Editing a minibinder against Campylobacter jejuni FliW

The surface that the binder covered on FliW, a flagellar assembly factor from Campylobacter jejuni, was a largely nonpolar patch of strands, loops and short helical segments, with charged residues around its rim. The binder was a helical protein of 85 residues. Target and binder were modeled together by computer, so every structure and binding outcome here is a prediction and none was measured.

Target sequence: MTLAVKCPILGFEETKNMEFSTIDEVFVRLKSLDGKDFSFVLINPYLIRPDYEFDIPTYYQELLSLTPESNMKIFNIVAIAKSIEESTVNFLAPVVINLDNNTMVQVILDTVNYPDFFQADQIANYIKK

Starting binder sequence: MSKEEKRKVASEIAKGQLKEKKFYDPDNLKSLYLFGRFIALIIYQELEIDDDYFEEKFEDLGEDLDKVKNVDEMIKAFDKFIENL

In silico complex, binder last:
Amino acid sequence: MTLAVKCPILGFEETKNMEFSTIDEVFVRLKSLDGKDFSFVLINPYLIRPDYEFDIPTYYQELLSLTPESNMKIFNIVAIAKSIEESTVNFLAPVVINLDNNTMVQVILDTVNYPDFFQADQIANYIKK
Amino acid sequence: MSKEEKRKVASEIAKGQLKEKKFYDPDNLKSLYLFGRFIALIIYQELEIDDDYFEEKFEDLGEDLDKVKNVDEMIKAFDKFIENL
């Protein structure tokens, strides 16, 4: 399914449309449809960090036309390396999707408000639990 | 890369990662499942498989991984996945 990018993604500011696909119950993929040719693999954060929670800034809520009834999904970009030990997840910049209108943004959270959210957190720290 | 080379690399990655006992709990089914899914993604990165083709094989592996109860069954699931590459 195609998602409209409602706020420029850092480093990929010319991309306005991405293809969303489900890999499995753990991972999803976002693939660029315009701009640079790239893709992200993303994880459902609840599976690895059940207490992962944040307030979506109003600016992003308006861009997505979010309401309390919206079918909203949250995913985190993963960087899969040669080993689990070297692989990371970005908890500081979640991707928020409104499935009712097929829109998305990457939210950039404030490190002052979320000091334990890291851009390159080690995935291995979350699998054993 | 030939099919045989792909199978060898995938097998080496799966066996190598499963030896890293400190990064998963073999007695916790959720931990084992998540670890198995990460191994599959590492293999994806290393083999340069076509995304559509790998998505199909990944779905088949996922169905097998949903059923594993221990490390030996996870090894068997990866052996089956590798054979179908």
């Amino acid at each position: 399914m195609t998602l409209a990018v409602k706020c420029p993604i850092l480093g990929f500011e010319e991309t306005k449309n991405m293809e969303f696909s489900t890999i499995d119950e753990v991972f999803v993929r976002l693939k660029s449809l315009d701009g640079k040719d790239f893709s992200f693999v993303l994880i459902n954060p609840y599976l690895i960090r059940p207490d992962y929670e944040f307030d979506i800034p109003t600016y992003y809520q308006e861009l997505l036309s979010l309401t309390p009834e919206s079918n909203m999904k949250i995913f985190n970009i993963v960087a899969i390396a040669k080993s689990i030990e070297e692989s990371t997840v970005n908890f500081l910049a979640p991707v928020v999707i409104n499935l009712d209108n097929n829109t998305m943004v990457q939210v950039i959270l404030d490190t002052v408000n979320y000091p334990d959210f890291f851009q390159a957190d080690q995935i291995a720290n979350y699998i054993k639990k | 890369m030939s099919k045989e080379e792909k199978r060898k690399v995938a097998s080496e990655i799966a066996k190598g990662q499963l030896k890293e006992k400190k990064f998963y709990d073999p007695d916790n089914l959720k931990s084992l499942y998540l670890f198995g899914r990460f191994i599959a993604l590492i293999i994806y990165q290393e083999l340069e498989i076509d995304d559509d083709y790998f998505e199909e094989k990944f779905e088949d592996l996922g169905e097998d991984l949903d059923k594993v109860k221990n490390v030996d069954e996870m090894i068997k699931a990866f052996d089956k996945f590798i054979e179908n590459l």

At the start, the binder's second helix lay across the patch, with its Phe38 among the target's Phe27, Ile43, Ile80, Ile84, Ile123 and Ile127. The first helix and the following loop reached the target's Ser83, Ile84 and Glu85, and the third helix met its Ile23, Asp24 and Arg29. Each new design was made from, and compared with, the best so far, called the working design.

Design 1. The edits Q45E and E59K were made together. The binder's Gln45, in the second helix, had rested against the target's Ile80, while Glu59, in the third, had no lasting contact. The pair came out ahead in the prediction and became the working design. The new Glu45 formed a salt bridge with the target's Arg29, and Lys59 remained free of the target. That charge pairing may have contributed, but neither edit was tested alone.

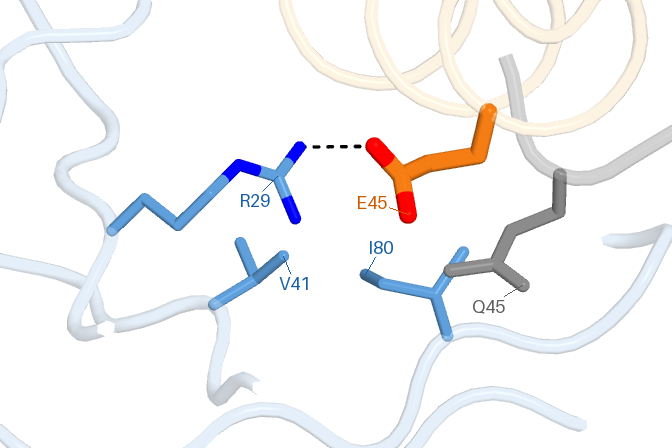
Q45E beside the target's Arg29, Val41 and Ile80, with the old side chain in gray, the new one in orange and target residues in blue. Only one of the repeated predictions is pictured each time, with dashes for its possible hydrogen bonds; some don't hold up in repeat predictions, and the text doesn't count them.

Design 2. R37N replaced a second-helix arginine that had touched the target's Asp24 and Val26 and formed a salt bridge with Asp24. The predicted effect was strongly negative, and the edit was dropped. Asparagine kept only the contact with Val26. Being short and neutral, it probably could not replace either the reach or the charge of arginine.

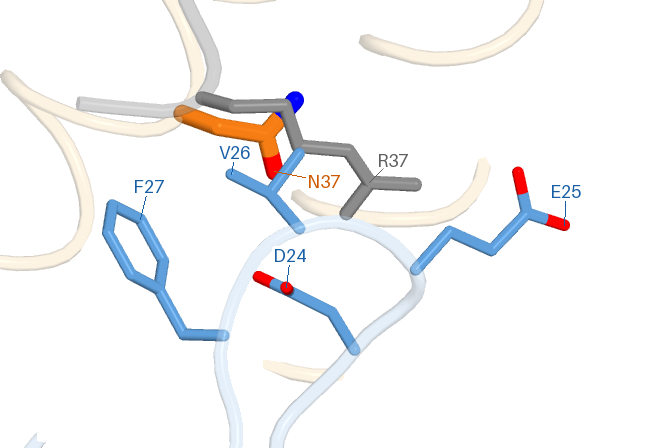
R37N with the target's Asp24, Glu25, Val26 and Phe27.

Design 3. L34K put a charged residue in the second helix, where leucine had leaned on the target's Leu47. The design ranked about the same and was not kept. Lysine lay along the target's Leu47, Ile48 and Ile127 and hydrogen-bonded to the backbone of Tyr126 and Lys129. Its hydrocarbon stem apparently stood in for leucine, while the new bonds may only have repaid the cost of drawing a charge away from water.

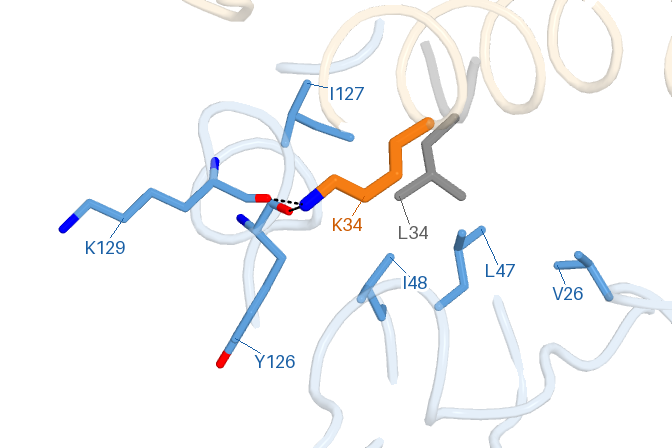
L34K with the target's Val26, Leu47, Ile48, Tyr126, Ile127 and Lys129.

Design 4. F78I changed a fourth-helix residue that had no steady contact with the target. It was computed to be highly favorable and gave the new working design. Isoleucine did not touch the target either, but the binder's Gln17 and Phe23 now met the target's Ile84, and its Lys30 met Leu47. Meanwhile the binder's Glu45 lost its salt bridge and Arg37 lost some close packing. These shifts did not clearly explain the gain, which may have come from how the binder's own helices fitted together.

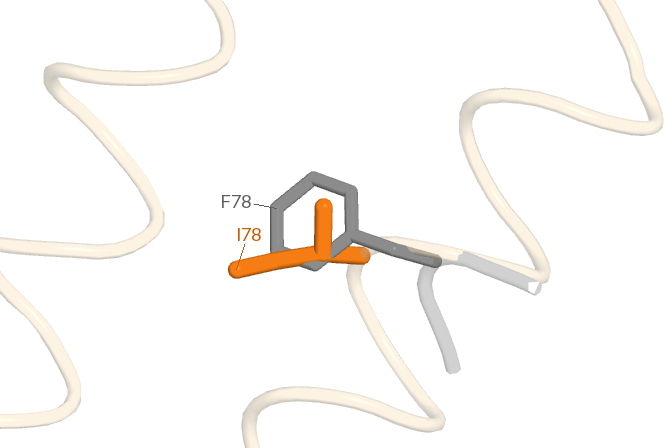
F78I, with no target residue near enough to be drawn.

Design 5. F23L shortened a residue in the binder's loop whose ring had lain against the target's Ile84, Glu85 and Ala124. The prediction was essentially unchanged, so phenylalanine stayed. Leucine retained only Ile84, while salt bridges appeared from the binder's Lys22 to the target's Glu85 and from the binder's Asp51 to the target's Lys31. A smaller nonpolar group seemed sufficient here, perhaps helped by those charge pairs.

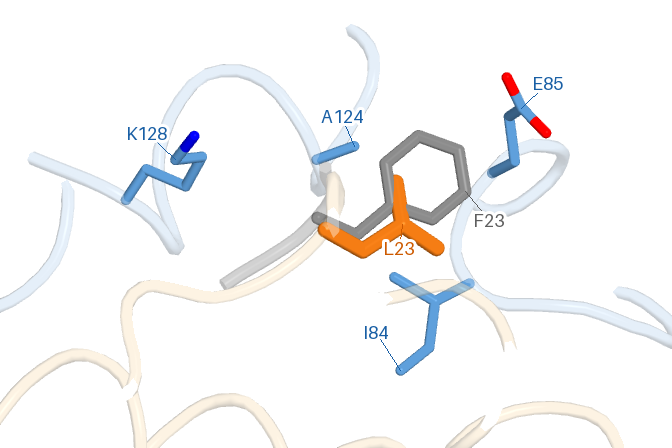
F23L with the target's Ile84, Glu85, Ala124 and Lys128.

Design 6. Y33L and I42Y both altered the second helix. Tyr33 had covered the target's Val26 and Leu47, and Ile42 had sat against its Ile80, Lys82, Ser83 and Ile84. The design ranked worse and was set aside. Leu33 had no steady hold on the target, whereas Tyr42 kept the isoleucine's partners and added a hydrogen bond to the backbone of Lys82. Nearby, the binder's Gln17 lost its contact with the target's Ser83 and its hydrogen bond to Ile84. Either lost coverage at position 33 or crowding at position 42 could have been responsible.

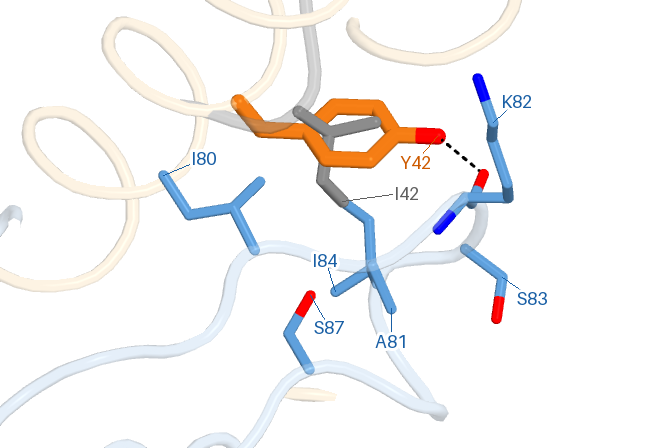
I42Y with the target's Ile80, Ala81, Lys82, Ser83, Ile84 and Ser87.

Design 7. R37I returned to the binder's Arg37, which now paired with the target's Asp24 and lay against Phe27. This edit came out far behind in the prediction and was discarded. Isoleucine still touched Phe27 but could form no salt bridge, and a new hydrogen bond from the binder's Tyr33 to Asp24 evidently did not compensate. With a polar and a nonpolar replacement both faring badly, the long, positively charged side chain was the likely requirement.

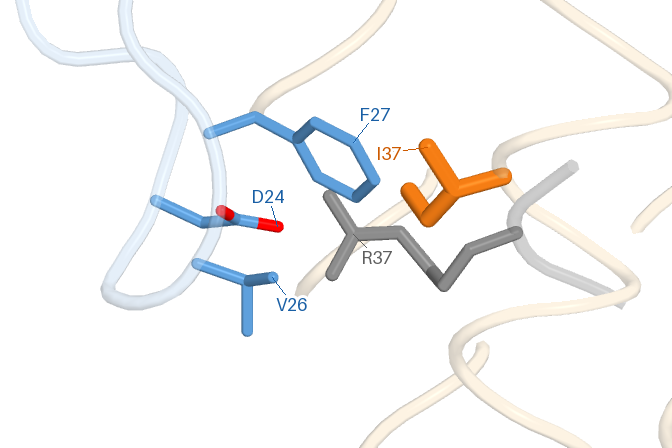
R37I with the target's Asp24, Val26 and Phe27.

Design 8. D66N removed a negative charge from the third helix. Asp66 had been near the target's Glu25 in the starting model but had no steady contact in the working design. The computed effect was neutral, and the edit was not retained. Asparagine also stayed clear of the target, so there was probably little repulsion to relieve.

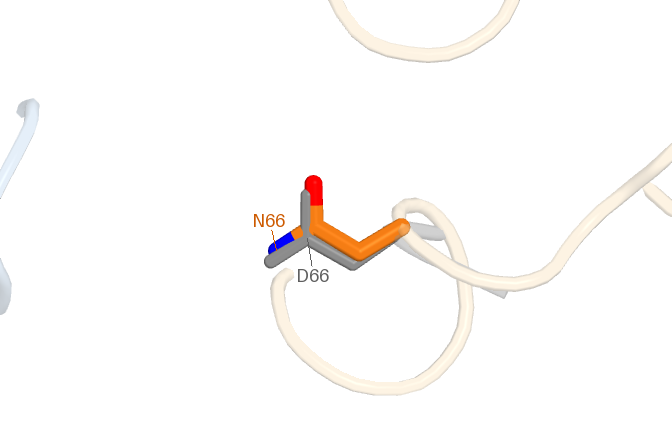
D66N, with no target residue within drawing range.

Design 9. F35L and F38L exchanged two aromatic rings in the second helix for leucines. Phe35 had touched the target's Ile84 and Ile127, and Phe38 had touched both of those as well as Phe27, Ile80 and Ile123. The pair was expected to hurt binding severely and was rejected. Leu35 kept only Ile84, and Leu38 only Ile84 and Ile123. The smaller side chains probably left the nonpolar center underfilled, although the loss could not be divided between them.

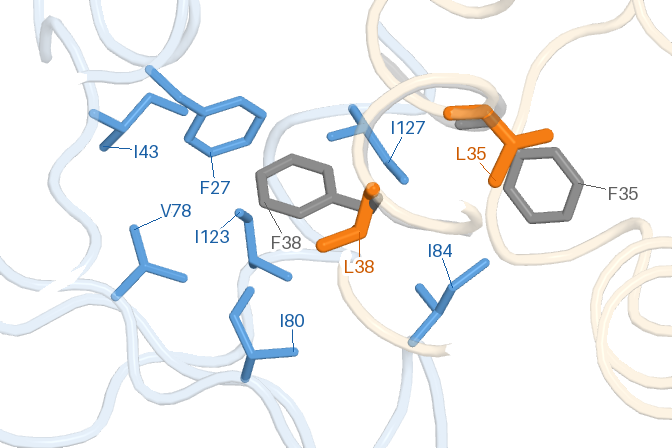
F38L and F35L with the target's Phe27, Ile43, Val78, Ile80, Ile84, Ile123 and Ile127.

Design 10. Q17E introduced a charge in the first helix, where glutamine had touched the target's Ser83 and Ile84 and hydrogen-bonded to the Ile84 backbone. The ranking hardly moved, and the working design stood. Glutamate preserved all of these contacts, presumably because it has nearly the same shape and can also accept a hydrogen bond.

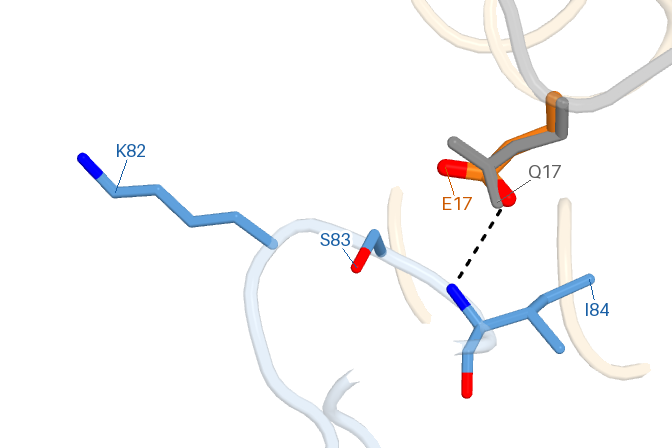
Q17E with the target's Lys82, Ser83 and Ile84.

Design 11. E45R and E46Q removed two acidic residues from the second helix. Glu45 had rested on the target's Ile80, and Glu46 had only grazed Lys82. The design came out level in the prediction and was not adopted. Arg45 still lay on Ile80, and Gln46 settled against Lys82. Unless the edits offset each other, charge mattered little here, a further reason for caution in crediting the salt bridge of design 1.

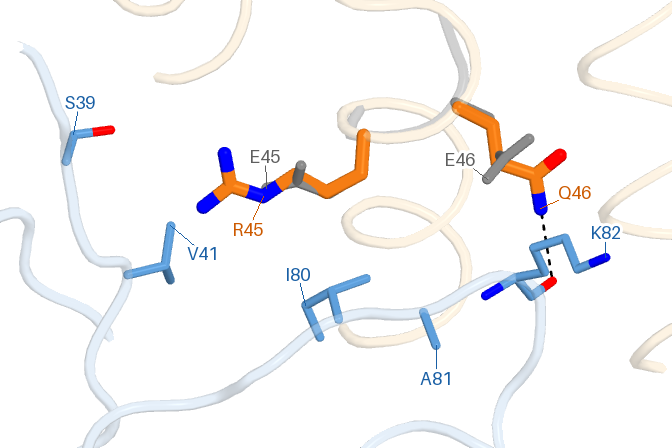
E45R and E46Q with the target's Ser39, Val41, Ile80, Ala81 and Lys82.

Design 12. Y44W enlarged a second-helix residue that had hydrogen-bonded to the target's Arg29. It was expected neither to help nor to hurt, and tyrosine was retained. Tryptophan gave up the hydrogen bond and lay against the target's Arg29 and Val41, in what appeared to be an even exchange of polar bonding for surface contact.

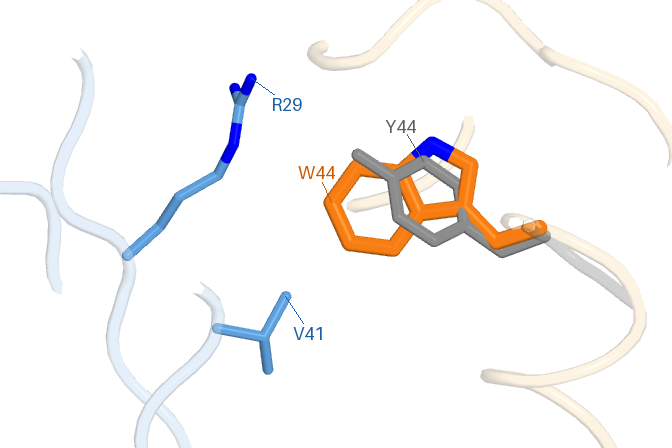
Y44W with the target's Arg29 and Val41.

Design 13. L41Y placed a ring in the second helix, where leucine had fitted against the target's Phe27 and Ile80. The design ranked far worse and went no further. Tyrosine touched the target's Val41, Val78 and Ile80 but not Phe27, and the binder's Tyr44 lost its hydrogen bond to the target's Arg29. The rigid ring and its hydroxyl were probably a poor match for this nonpolar space, despite reaching new partners.

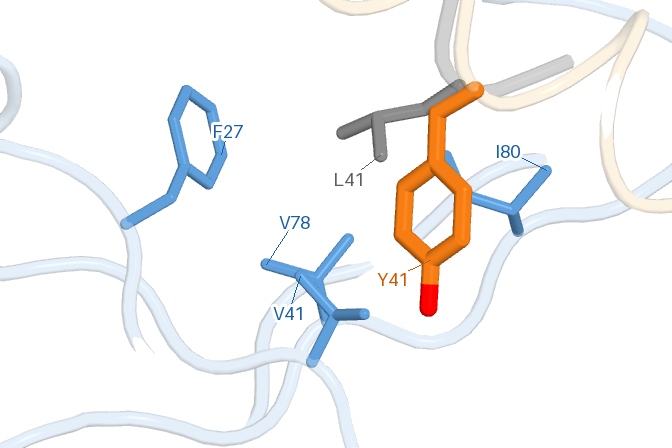
L41Y with the target's Phe27, Val41, Val78 and Ile80.

Design 14. Y24L and F54Q replaced two aromatic residues on the margins of the interface. The binder's Tyr24, in the loop, had brushed the target's Ile127 and Lys128, and Phe54, in the third helix, had brushed Arg29. The pair was computed to be very unfavorable and was abandoned. Leu24 made no steady contact, and Gln54 hydrogen-bonded to Arg29. Elsewhere, the binder's Phe23, Tyr33 and Arg37 lost contact with the target's Ile84, Leu47 and Phe27, respectively. One or both rings may have supported the binder's shape, since their direct contacts seemed too faint to explain the loss.

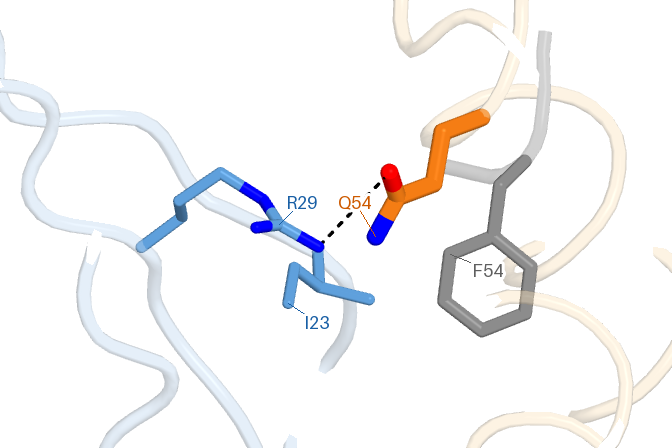
F54Q with the target's Ile23 and Arg29.

Design 15. K22E reversed a charge in the binder's loop, and E55D shortened an acidic residue in the third helix. Lys22 had only skimmed the target's Lys128, while Glu55 had touched its Ile23 and formed a salt bridge with Arg29. The predicted effect was positive, and both edits entered the working design. Glu22 remained in faint contact with Lys128, and Asp55 kept the same partners and salt bridge, so the contacts did not explain the gain. Relief of repulsion near Lys128, or a less flexible link to Arg29, may have contributed.

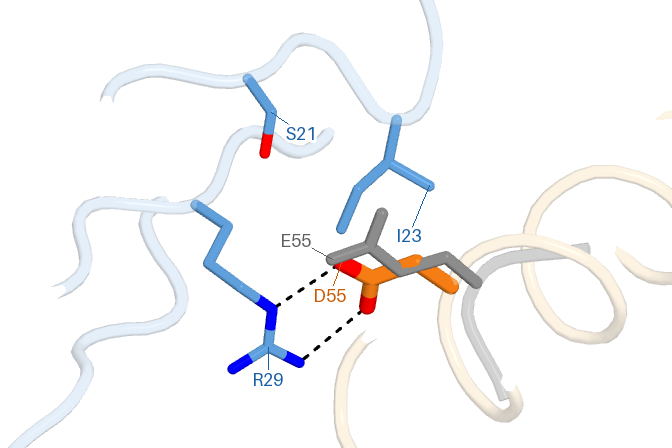
E55D with the target's Ser21, Ile23 and Arg29.

Design 16. F23G removed the loop side chain that had covered the target's Ile84, Glu85 and Ala124, and D55E restored glutamate where aspartate had touched the target's Ile23 and paired with Arg29. The design came out well behind in the prediction, by a large margin, and was not kept. Gly23 made only glancing contact with the target's Ile84 and Ile127. Glu55 stayed against Ile23 and hydrogen-bonded to the target's Ser21, but the salt bridge was gone. Because earlier working designs had carried Glu55, the lost nonpolar cover and added flexibility at position 23 were plausible causes, though the edits were not separated.

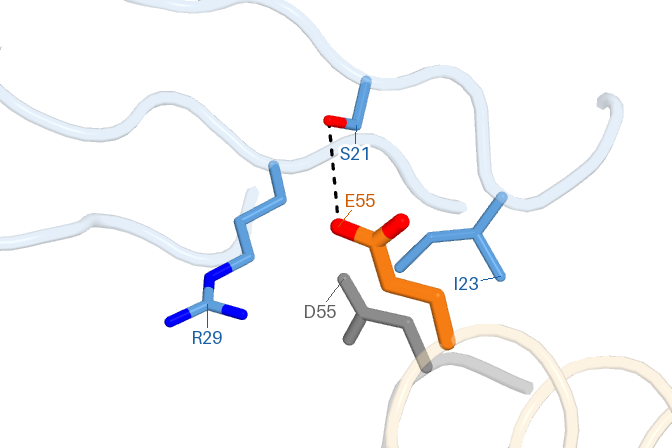
D55E with the target's Ser21, Ile23 and Arg29.

The best overall was design 15, which carried K22E, Q45E, E55D, E59K and F78I. It ranked far better than the starting binder, and its interface was predicted with confidence.

Final binder sequence: MSKEEKRKVASEIAKGQLKEKEFYDPDNLKSLYLFGRFIALIIYEELEIDDDYFDEKFKDLGEDLDKVKNVDEMIKAIDKFIENL

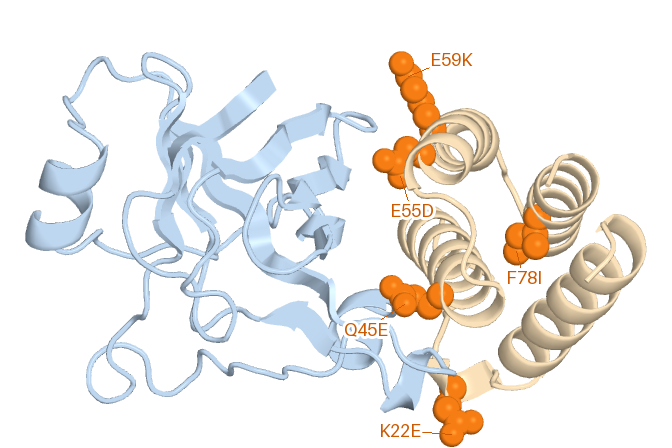
The whole final complex, with the target in pale blue, the binder in pale orange and the side chains that differ from the start as orange spheres.

The predictions favored a binder that filled the nonpolar patch formed by the target's Phe27, Ile80, Ile84, Ile123 and Ile127. This meant phenylalanines at binder positions 35 and 38, leucine at 41, and a nonpolar side chain at 23, either phenylalanine or leucine. The binder's Tyr33 and Ile42 flanked this center and fared better than their joint replacement. At the rim, the clearest preference was for arginine at binder position 37, facing the target's Asp24. The best design also set the binder's Asp51 and Asp55 against the target's Arg29, although their individual value was not established. Binder positions 17, 34, 44, 45, 46 and 66 tolerated the later substitutions tried there, and isoleucine was strongly preferred to phenylalanine at 78, outside the interface.

The models argued against a shorter, neutral residue at binder position 37, tyrosine at 41, shrinking both central rings, glycine at 23 together with glutamate at 55, and removing the rings at 24 and 54 together. New hydrogen bonds did not rescue designs that gave up these features.